# Minibinder design against an Rrf2 family transcriptional regulator

The target is an Rrf2 family transcriptional regulator from Candidatus Falkowbacteria.

Target sequence: MVVNNTILYALLGLIYLAKNTKRSVKIGEIAKAEKISVSFLQKVFQALSRGKIVKASFGPNGGFVLARPAGKITLYQVIKVMKPEEDRTAKALMCEVCRHRDGKLLVHFMMHLRDDFLQYLKSVNLENLVAHPLIKHK

Starting binder: SPELIELMLRFFRVMAKFKRRERRRNGEPPNEELYRSIERELREAKRSGDVEAAKRAIFAIWLA

Predicted complex (target, then binder):
Amino acid sequence: MVVNNTILYALLGLIYLAKNTKRSVKIGEIAKAEKISVSFLQKVFQALSRGKIVKASFGPNGGFVLARPAGKITLYQVIKVMKPEEDRTAKALMCEVCRHRDGKLLVHFMMHLRDDFLQYLKSVNLENLVAHPLIKHK
Amino acid sequence: SPELIELMLRFFRVMAKFKRRERRRNGEPPNEELYRSIERELREAKRSGDVEAAKRAIFAIWLA
């Protein structure tokens, strides 16, 4: 499966938290373990925090924890937080294609594919990803 | 069906042009490596007739 870097790094960070549920985890620790730049991971975790996927804890032992159990965090929820404009962009694209000569048929076909994609994203949670770290699509 | 995957390739090219325009408008850097990877996977899927691989490849453009 081809996944952009923002989604990939969000999932790698979340899987790390899901494996370390007994403590808060600092961004620097995750960045080192997953070989991600600290500044990029900070931006990712800011978005995850705004979307209530993770929670910040403060103080000298501060860091991040999952805001909900790993089994209650789906890929759909993560992507919605990281790409909130995706639904609007997808609809705008389909409208543009629909103006094309054979576009109505193409859009109808792509809407069905998109529905399948969304159902898959809702069916996979963080607990599944921890159990199967090299998950193959279907 | 190679015809179906060719339709997906045609769709992908239109989608990529749209995504390039949107990224420029938003001041975002080009995502050309991703687009090349998706097109490569679609072409490989067409050669093998693997519709499921083609579907997985084209899903990535929705997130690009």
């Amino acid at each position: 499966m081809v996944v952009n870097n923002t989604i990939l790094y969000a999932l790698l960070g979340l899987i790390y938290l899901a494996k370390n549920t007994k403590r808060s985890v600092k961004i620097g620790e995750i960045a080192k373990a997953e070989k991600i730049s600290v500044s990029f991971l900070q931006k990712v975790f800011q978005a995850l925090s705004r979307g209530k996927i993770v929670k910040a804890s403060f103080g000298p032992n501060g860091g991040f924890v999952l805001a909900r159990p790993a089994g209650k965090i789906t890929l759909y929820q993560v992507i919605k937080v990281m790409k909130p404009e995706e639904d609007r962009t997808a609809k705008a694209l389909m409208c543009e294609v629909c103006r094309h000569r054979d576009g109505k048929l193409l859009v109808h076909f792509m809407m069905h594919l998109r529905d399948d994609f969304l159902q898959y994203l809702k069916s996979v949670n963080l607990e599944n990803l921890v159990a199967h770290p090299l998950i193959k699509h279907k | 069906s190679p015809e179906l995957i060719e339709l997906m390739l045609r769709f992908f090219r239109v989608m990529a042009k749209f995504k390039r325009r949107e990224r420029r408008r938003n001041g975002e850097p080009p995502n050309e490596e991703l687009y090349r990877s998706i097109e490569r996977e679609l072409r490989e899927a067409k050669r093998s007739g693997d519709v499921e691989a083609a579907k997985r490849a084209i899903f990535a453009i929705w997130l690009a």

All structures and binding effects here are inferred by computation, not observed in experiments.

## The binder's three helices

Step 1 makes V14L in binder helix 1 and W62F in helix 3. The starting design has no reliably modelled position on the target, so neither old residue has known contacts. The pair seems unfavorable to predicted binding. Both sites stay hydrophobic, and with the variant also unplaced, no contact explains the decline.

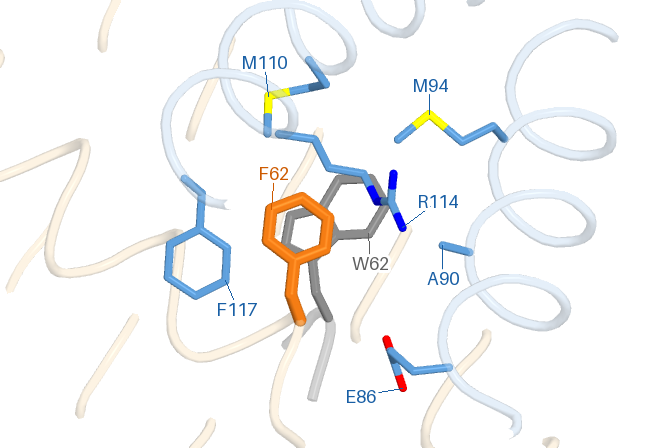
W62F near target M110, R114 and F117, with the old side chain gray, the new one orange and target residues blue. Only one of the repeated predictions is pictured each time, with dashes for its possible hydrogen bonds; the text counts only contacts that most of the models share.

Step 2 combines L34V in helix 2 with E52P in helix 3, both at sites without known partners. Compared with the working design, still the starting sequence, predicted binding is about equivalent. Shortening a leucine and introducing a rigid proline leave the docking uncertain, and neither replacement is kept.

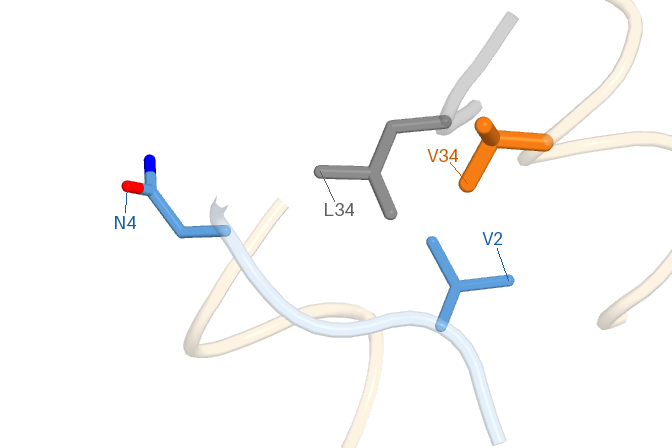
L34V beside target V2 and N4.

Step 3 tries F18Y in helix 1 and L63V at the end of helix 3, whose contacts are likewise undefined. The computed effect on binding is unfavorable. Valine suits helices less than leucine does, which may matter, but there is no dependable interface to inspect.

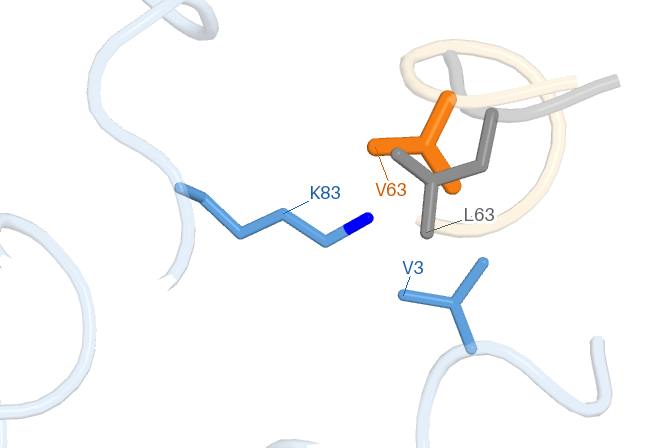
L63V near target V3 and K83, with the old binder superimposed on the new pose.

Step 4 changes three helix 1 residues with no assigned partners: L7W, F11I and F18R. With these present, predicted binding appears diminished. The unplaced variant cannot show whether bulk, branching or charge is responsible.

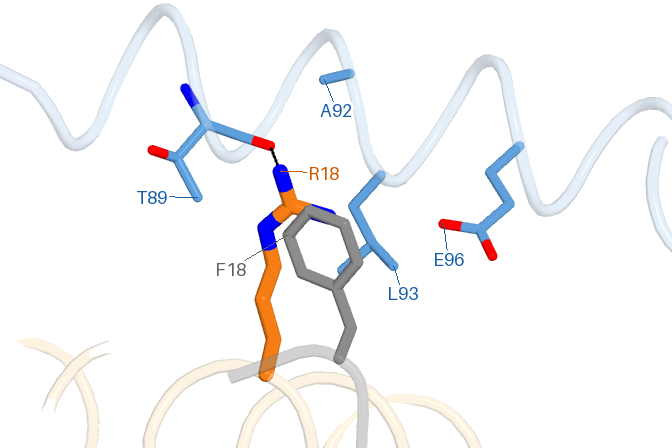
F18R among target T89, A92, L93 and E96.

Step 5 pairs E41D in helix 2 with F59E in helix 3, again without known contacts. This seems unfavorable to modelled binding. Trading an aromatic ring for a charge could remove useful hydrophobic surface, though the docking stays unresolved.

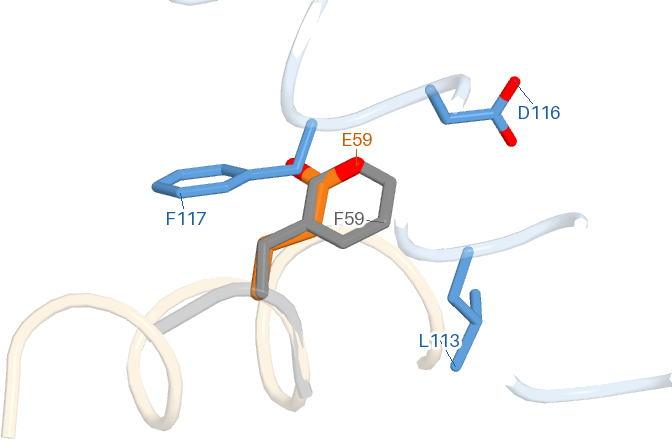
F59E near target L113, D116 and F117, with the old binder overlaid on the new pose.

Step 6 makes S37R in helix 2 and E52K in helix 3, where partners are also unknown. Predicted binding is judged roughly equivalent. The added positive charge does not settle the binder anywhere, and the pair is dropped.

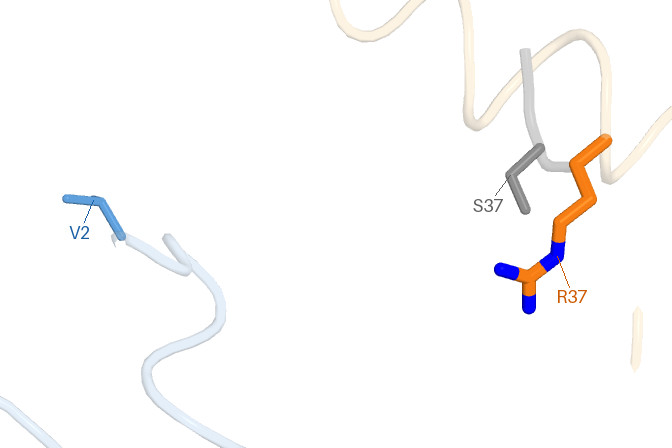
S37R next to target V2.

Step 7 brings M15L in helix 1 together with K55R and F59W in helix 3, none with established contacts. The prediction is unfavorable for binding. Each replacement keeps its chemical class, and no trustworthy complex emerges to explain the result.

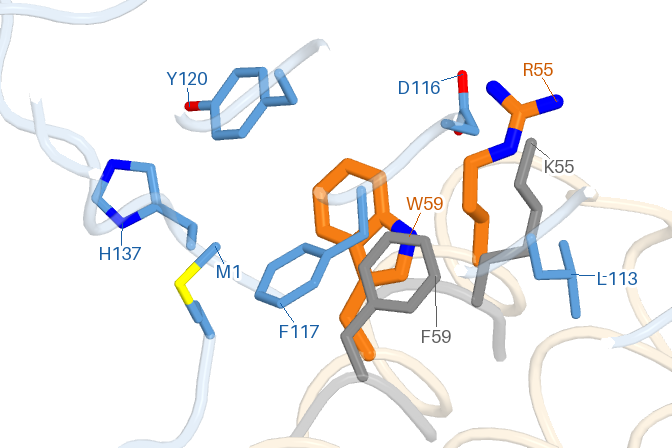
F59W and K55R around target L113, D116, F117 and Y120.

Step 8 places V14E and R21N in helix 1, with no old contacts to go on. Modelled binding appears diminished. Losing a hydrophobic side chain or a positive charge could each hurt, but the binder's position remains uncertain.

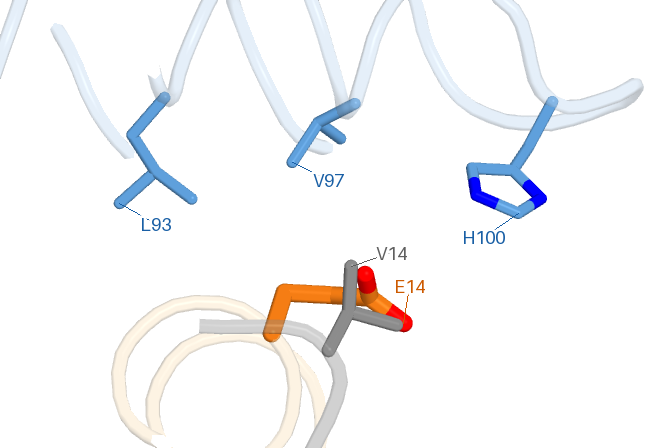
V14E near target L93, V97 and H100.

Step 9 combines F18R in helix 1 with R56Y in helix 3, both still without assigned partners. The pair seems unfavorable to predicted binding, and docking is again unclear. All three variants that alter F18 fare worse, which suggests phenylalanine is useful there, although each carries other replacements.

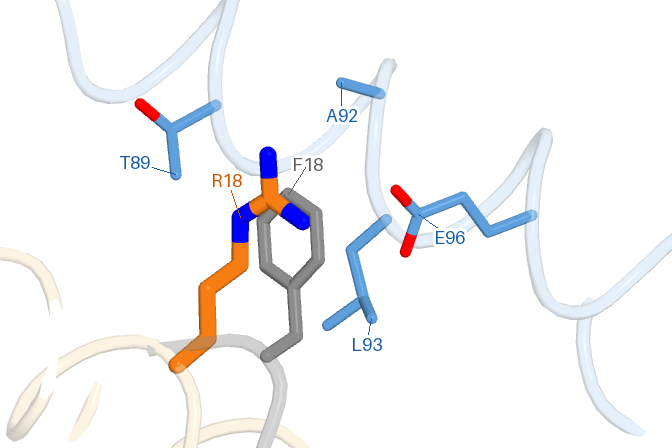
F18R facing target T89, A92, L93 and E96.

## Helix 1 and the target surface from T89 to L113

Step 10 makes K19Y in helix 1 and S37Q in helix 2, neither old residue having a known contact. Predicted binding is judged far better, and this becomes the working design. The binder now has a credible position, with Y19 resting against target T89, while Q37 makes no consistent contact. A tyrosine ring plausibly covers threonine's methyl group better than a flexible lysine does, but the two replacements are not tested separately.

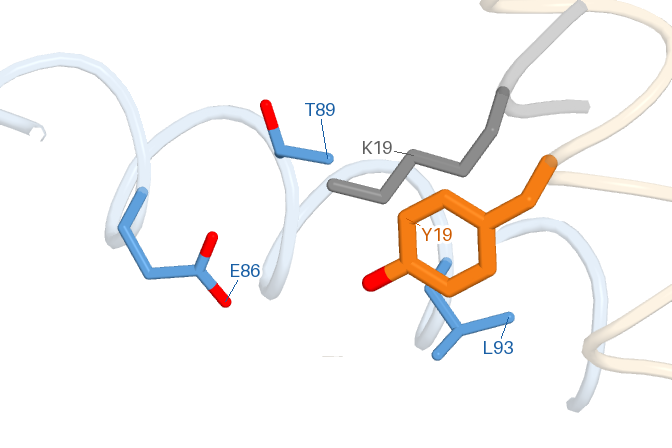
K19Y beside target E86, T89 and L93.

Step 11 makes F11L and V14I in helix 1. F11 lies against target V97, F109, M110 and L113, and V14 against target V97 and H100. The computed effect on binding is favorable, and both replacements carry forward.

L11 keeps the old partners except target L113, and I14 keeps both of its own. Binder R10 gains a hydrogen bond to the backbone of target R101, Y19 reaches target L93, and W62 reaches target M110. A smaller side chain at 11 and a larger one at 14 may together seat the helix more snugly.

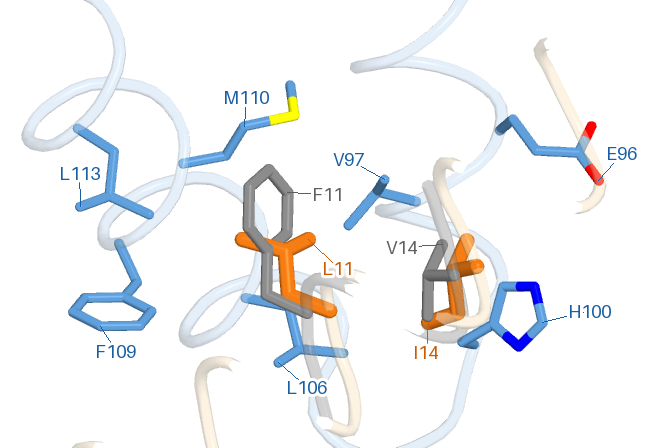
F11L and V14I against target V97, H100, F109, M110 and L113.

## Helix 3 and the target surface around F117

Step 12 pairs L4E in helix 1 with W62F. L4 touches target F109. W62 contacts target M110, L113, R114 and F117, and its backbone hydrogen-bonds to target K83. With the pair present, predicted binding appears diminished.

E4 still meets target F109, and F62 keeps the packing but loses the hydrogen bond. Binder L63 shifts toward target I7, giving up target M1, V3 and a backbone hydrogen bond with N4. A carboxylate is a poor match for a phenylalanine ring, so L4E is a plausible cause.

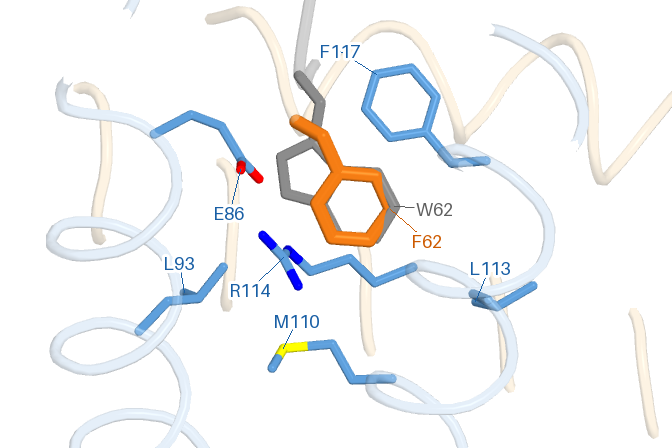
W62F among target M110, L113, R114 and F117.

Step 13 repeats L4E and W62F from the same contacts and adds F59Y, where F59 rests on target D116 and F117. This set seems unfavorable to modelled binding. Y59 also reaches target L113, but binder K55 loses its salt bridge to target D116, and L63 leaves target M1 and V3. The added tyrosine does not appear to offset the cost of the other two replacements.

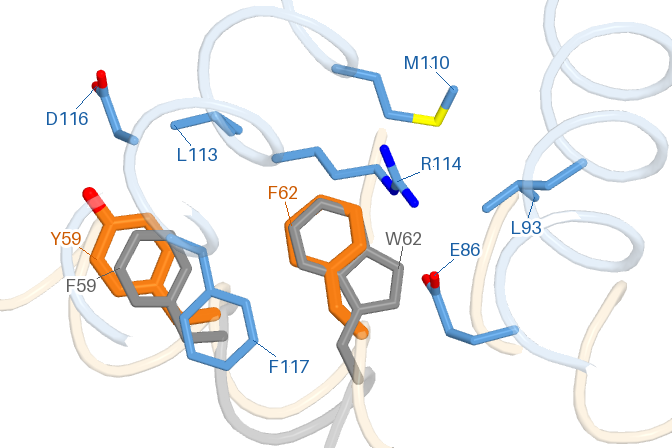
W62F and F59Y near target L113, R114, D116 and F117.

Step 14 makes K55Y and I58T in helix 3 and A64Y at the C-terminus. K55 and I58 both touch target L113, K55 forms a salt bridge with target D116, and the A64 backbone hydrogen-bonds to target N4. Predicted binding is judged worse.

Y55 stays on target L113 and hydrogen-bonds to D116, but cannot pair charges with it. The smaller, more polar T58 only grazes target L113, and Y64 loses the bond to target N4 while skimming M1 and V3. Any of these losses could contribute.

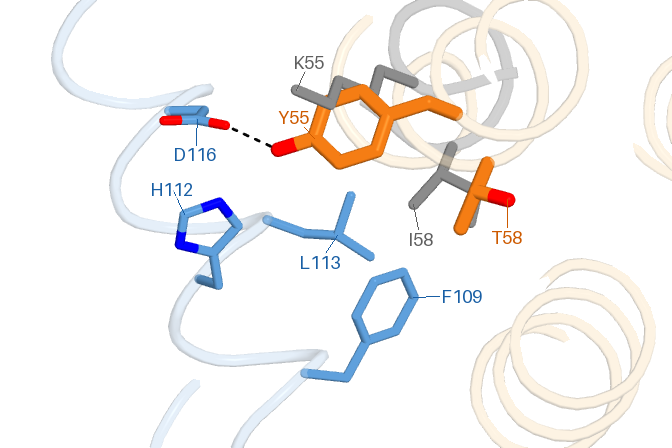
K55Y and I58T beside target L113 and D116.

Step 15 makes A60G, I61M and W62F in helix 3. A60 brushes target V2, I61 has no regular partner, and W62 holds the contacts described in step 12. The computed effect on binding is favorable, and all three join the working design.

G60 lightly touches target M1 and V2, and M61 has no regular partner either. F62 retains the packing without the bond to target K83. Binder L34 now meets target V3, Q37 meets target V2, and K55 lies against target D116, although Y19 and L63 shed some contacts. Smaller side chains may let helices 2 and 3 settle closer. No replacement earns the credit alone, but phenylalanine can evidently serve at 62, strengthening the suspicion against L4E.

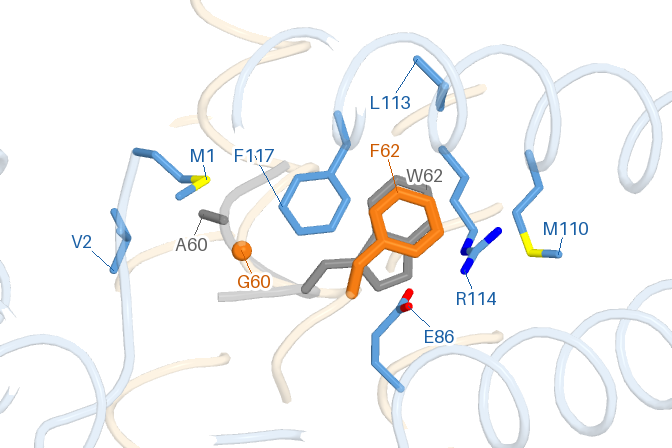
W62F and A60G near target M1, V2, M110, L113 and F117.

Step 16 combines R10W and F59I. R10 touches target L106, forms a salt bridge with D102 and hydrogen-bonds to the R101 backbone, despite the like charge there. F59 now spans target M1, D116, F117 and Y120. With these replacements, predicted binding appears greatly diminished.

W10 keeps only target L106, and I59 only target M1 and F117. Binder K55 also loses target D116, and R56 loses target Y120. The likely cost is weakening a polar anchor and an aromatic patch at once.

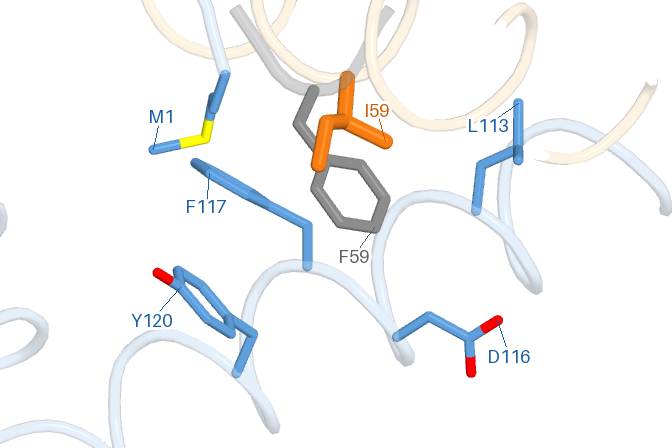
F59I near target M1, D116, F117 and Y120.

Step 17 tries R56F and F59Y. R56 lies on target Y120, and F59 has the partners just described. The pair seems inconsequential for predicted binding and is not kept. F56 still meets target Y120, and Y59 retains the old partners except Y120. Tyrosine probably preserves most of what the ring at 59 provides.

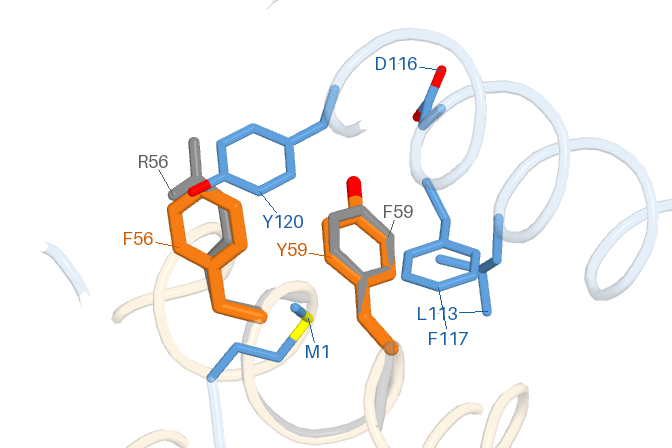
F59Y and R56F near target D116, F117 and Y120.

Step 18 pairs F59Y with F62N. F59 has the same contacts, and F62 sits among target M110, L113, R114 and F117. Predicted binding is judged far worse, and the binder no longer docks reliably. Since F59Y is tolerated in step 17, the likelier cause is putting a small, polar asparagine into a largely hydrophobic site.

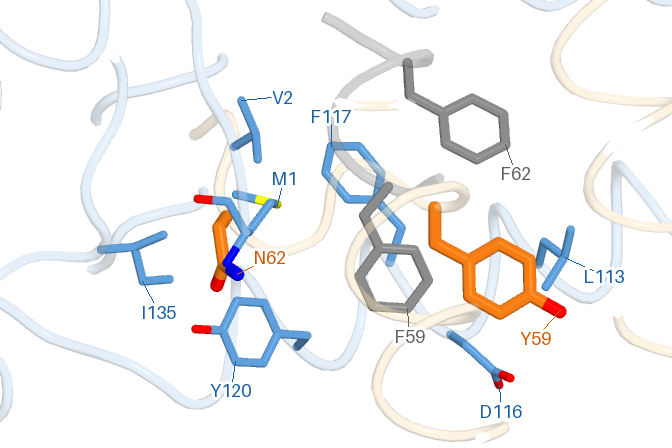
F59Y and F62N near target L113, D116, F117 and Y120, with the variant superimposed on the earlier design's pose.

## The whole interface

The best design comes from step 15 and carries F11L, V14I, K19Y, S37Q, A60G, I61M and W62F. Its interface is confidently modelled, and its predicted binding is far better than the starting design's.

Final binder: SPELIELMLRLFRIMAKFYRRERRRNGEPPNEELYRQIERELREAKRSGDVEAAKRAIFGMFLA

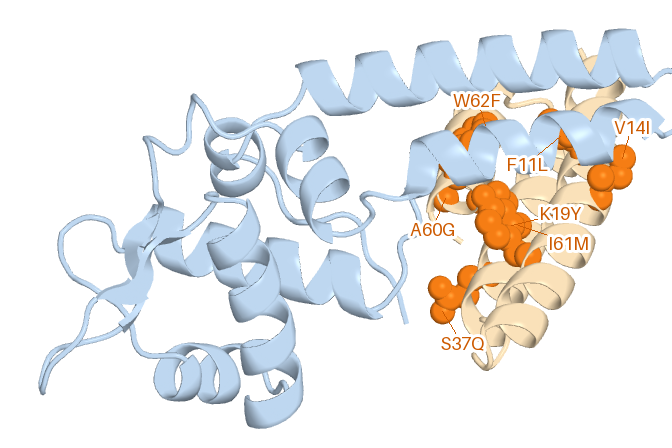
The final complex, with the target pale blue, the binder pale orange and side chains that differ from the start as orange spheres.

Along helix 1, the predictions favor a hydrophobic face. Binder L4, L7 and M8 cover target F109, L11 and I14 meet target V97, and M15, F18 and Y19 cover the patch around target T89 and L93. Beside that face, binder R10 and R21 pair with target D102 and E96. In helix 2, binder L34, Q37 and I38 gather around target V2.

In helix 3, they favor aromatic rings at 59 and 62 and hydrophobic residues at 58 and 63 to cover target L113 and F117, with lysine at 55 for target D116. They argue against acids at 4, 14 or 59, arginine at 18, small polar residues at 58 or 62, and giving up the salt bridges at 10 and 55, bearing in mind that each of these is tested only alongside other replacements.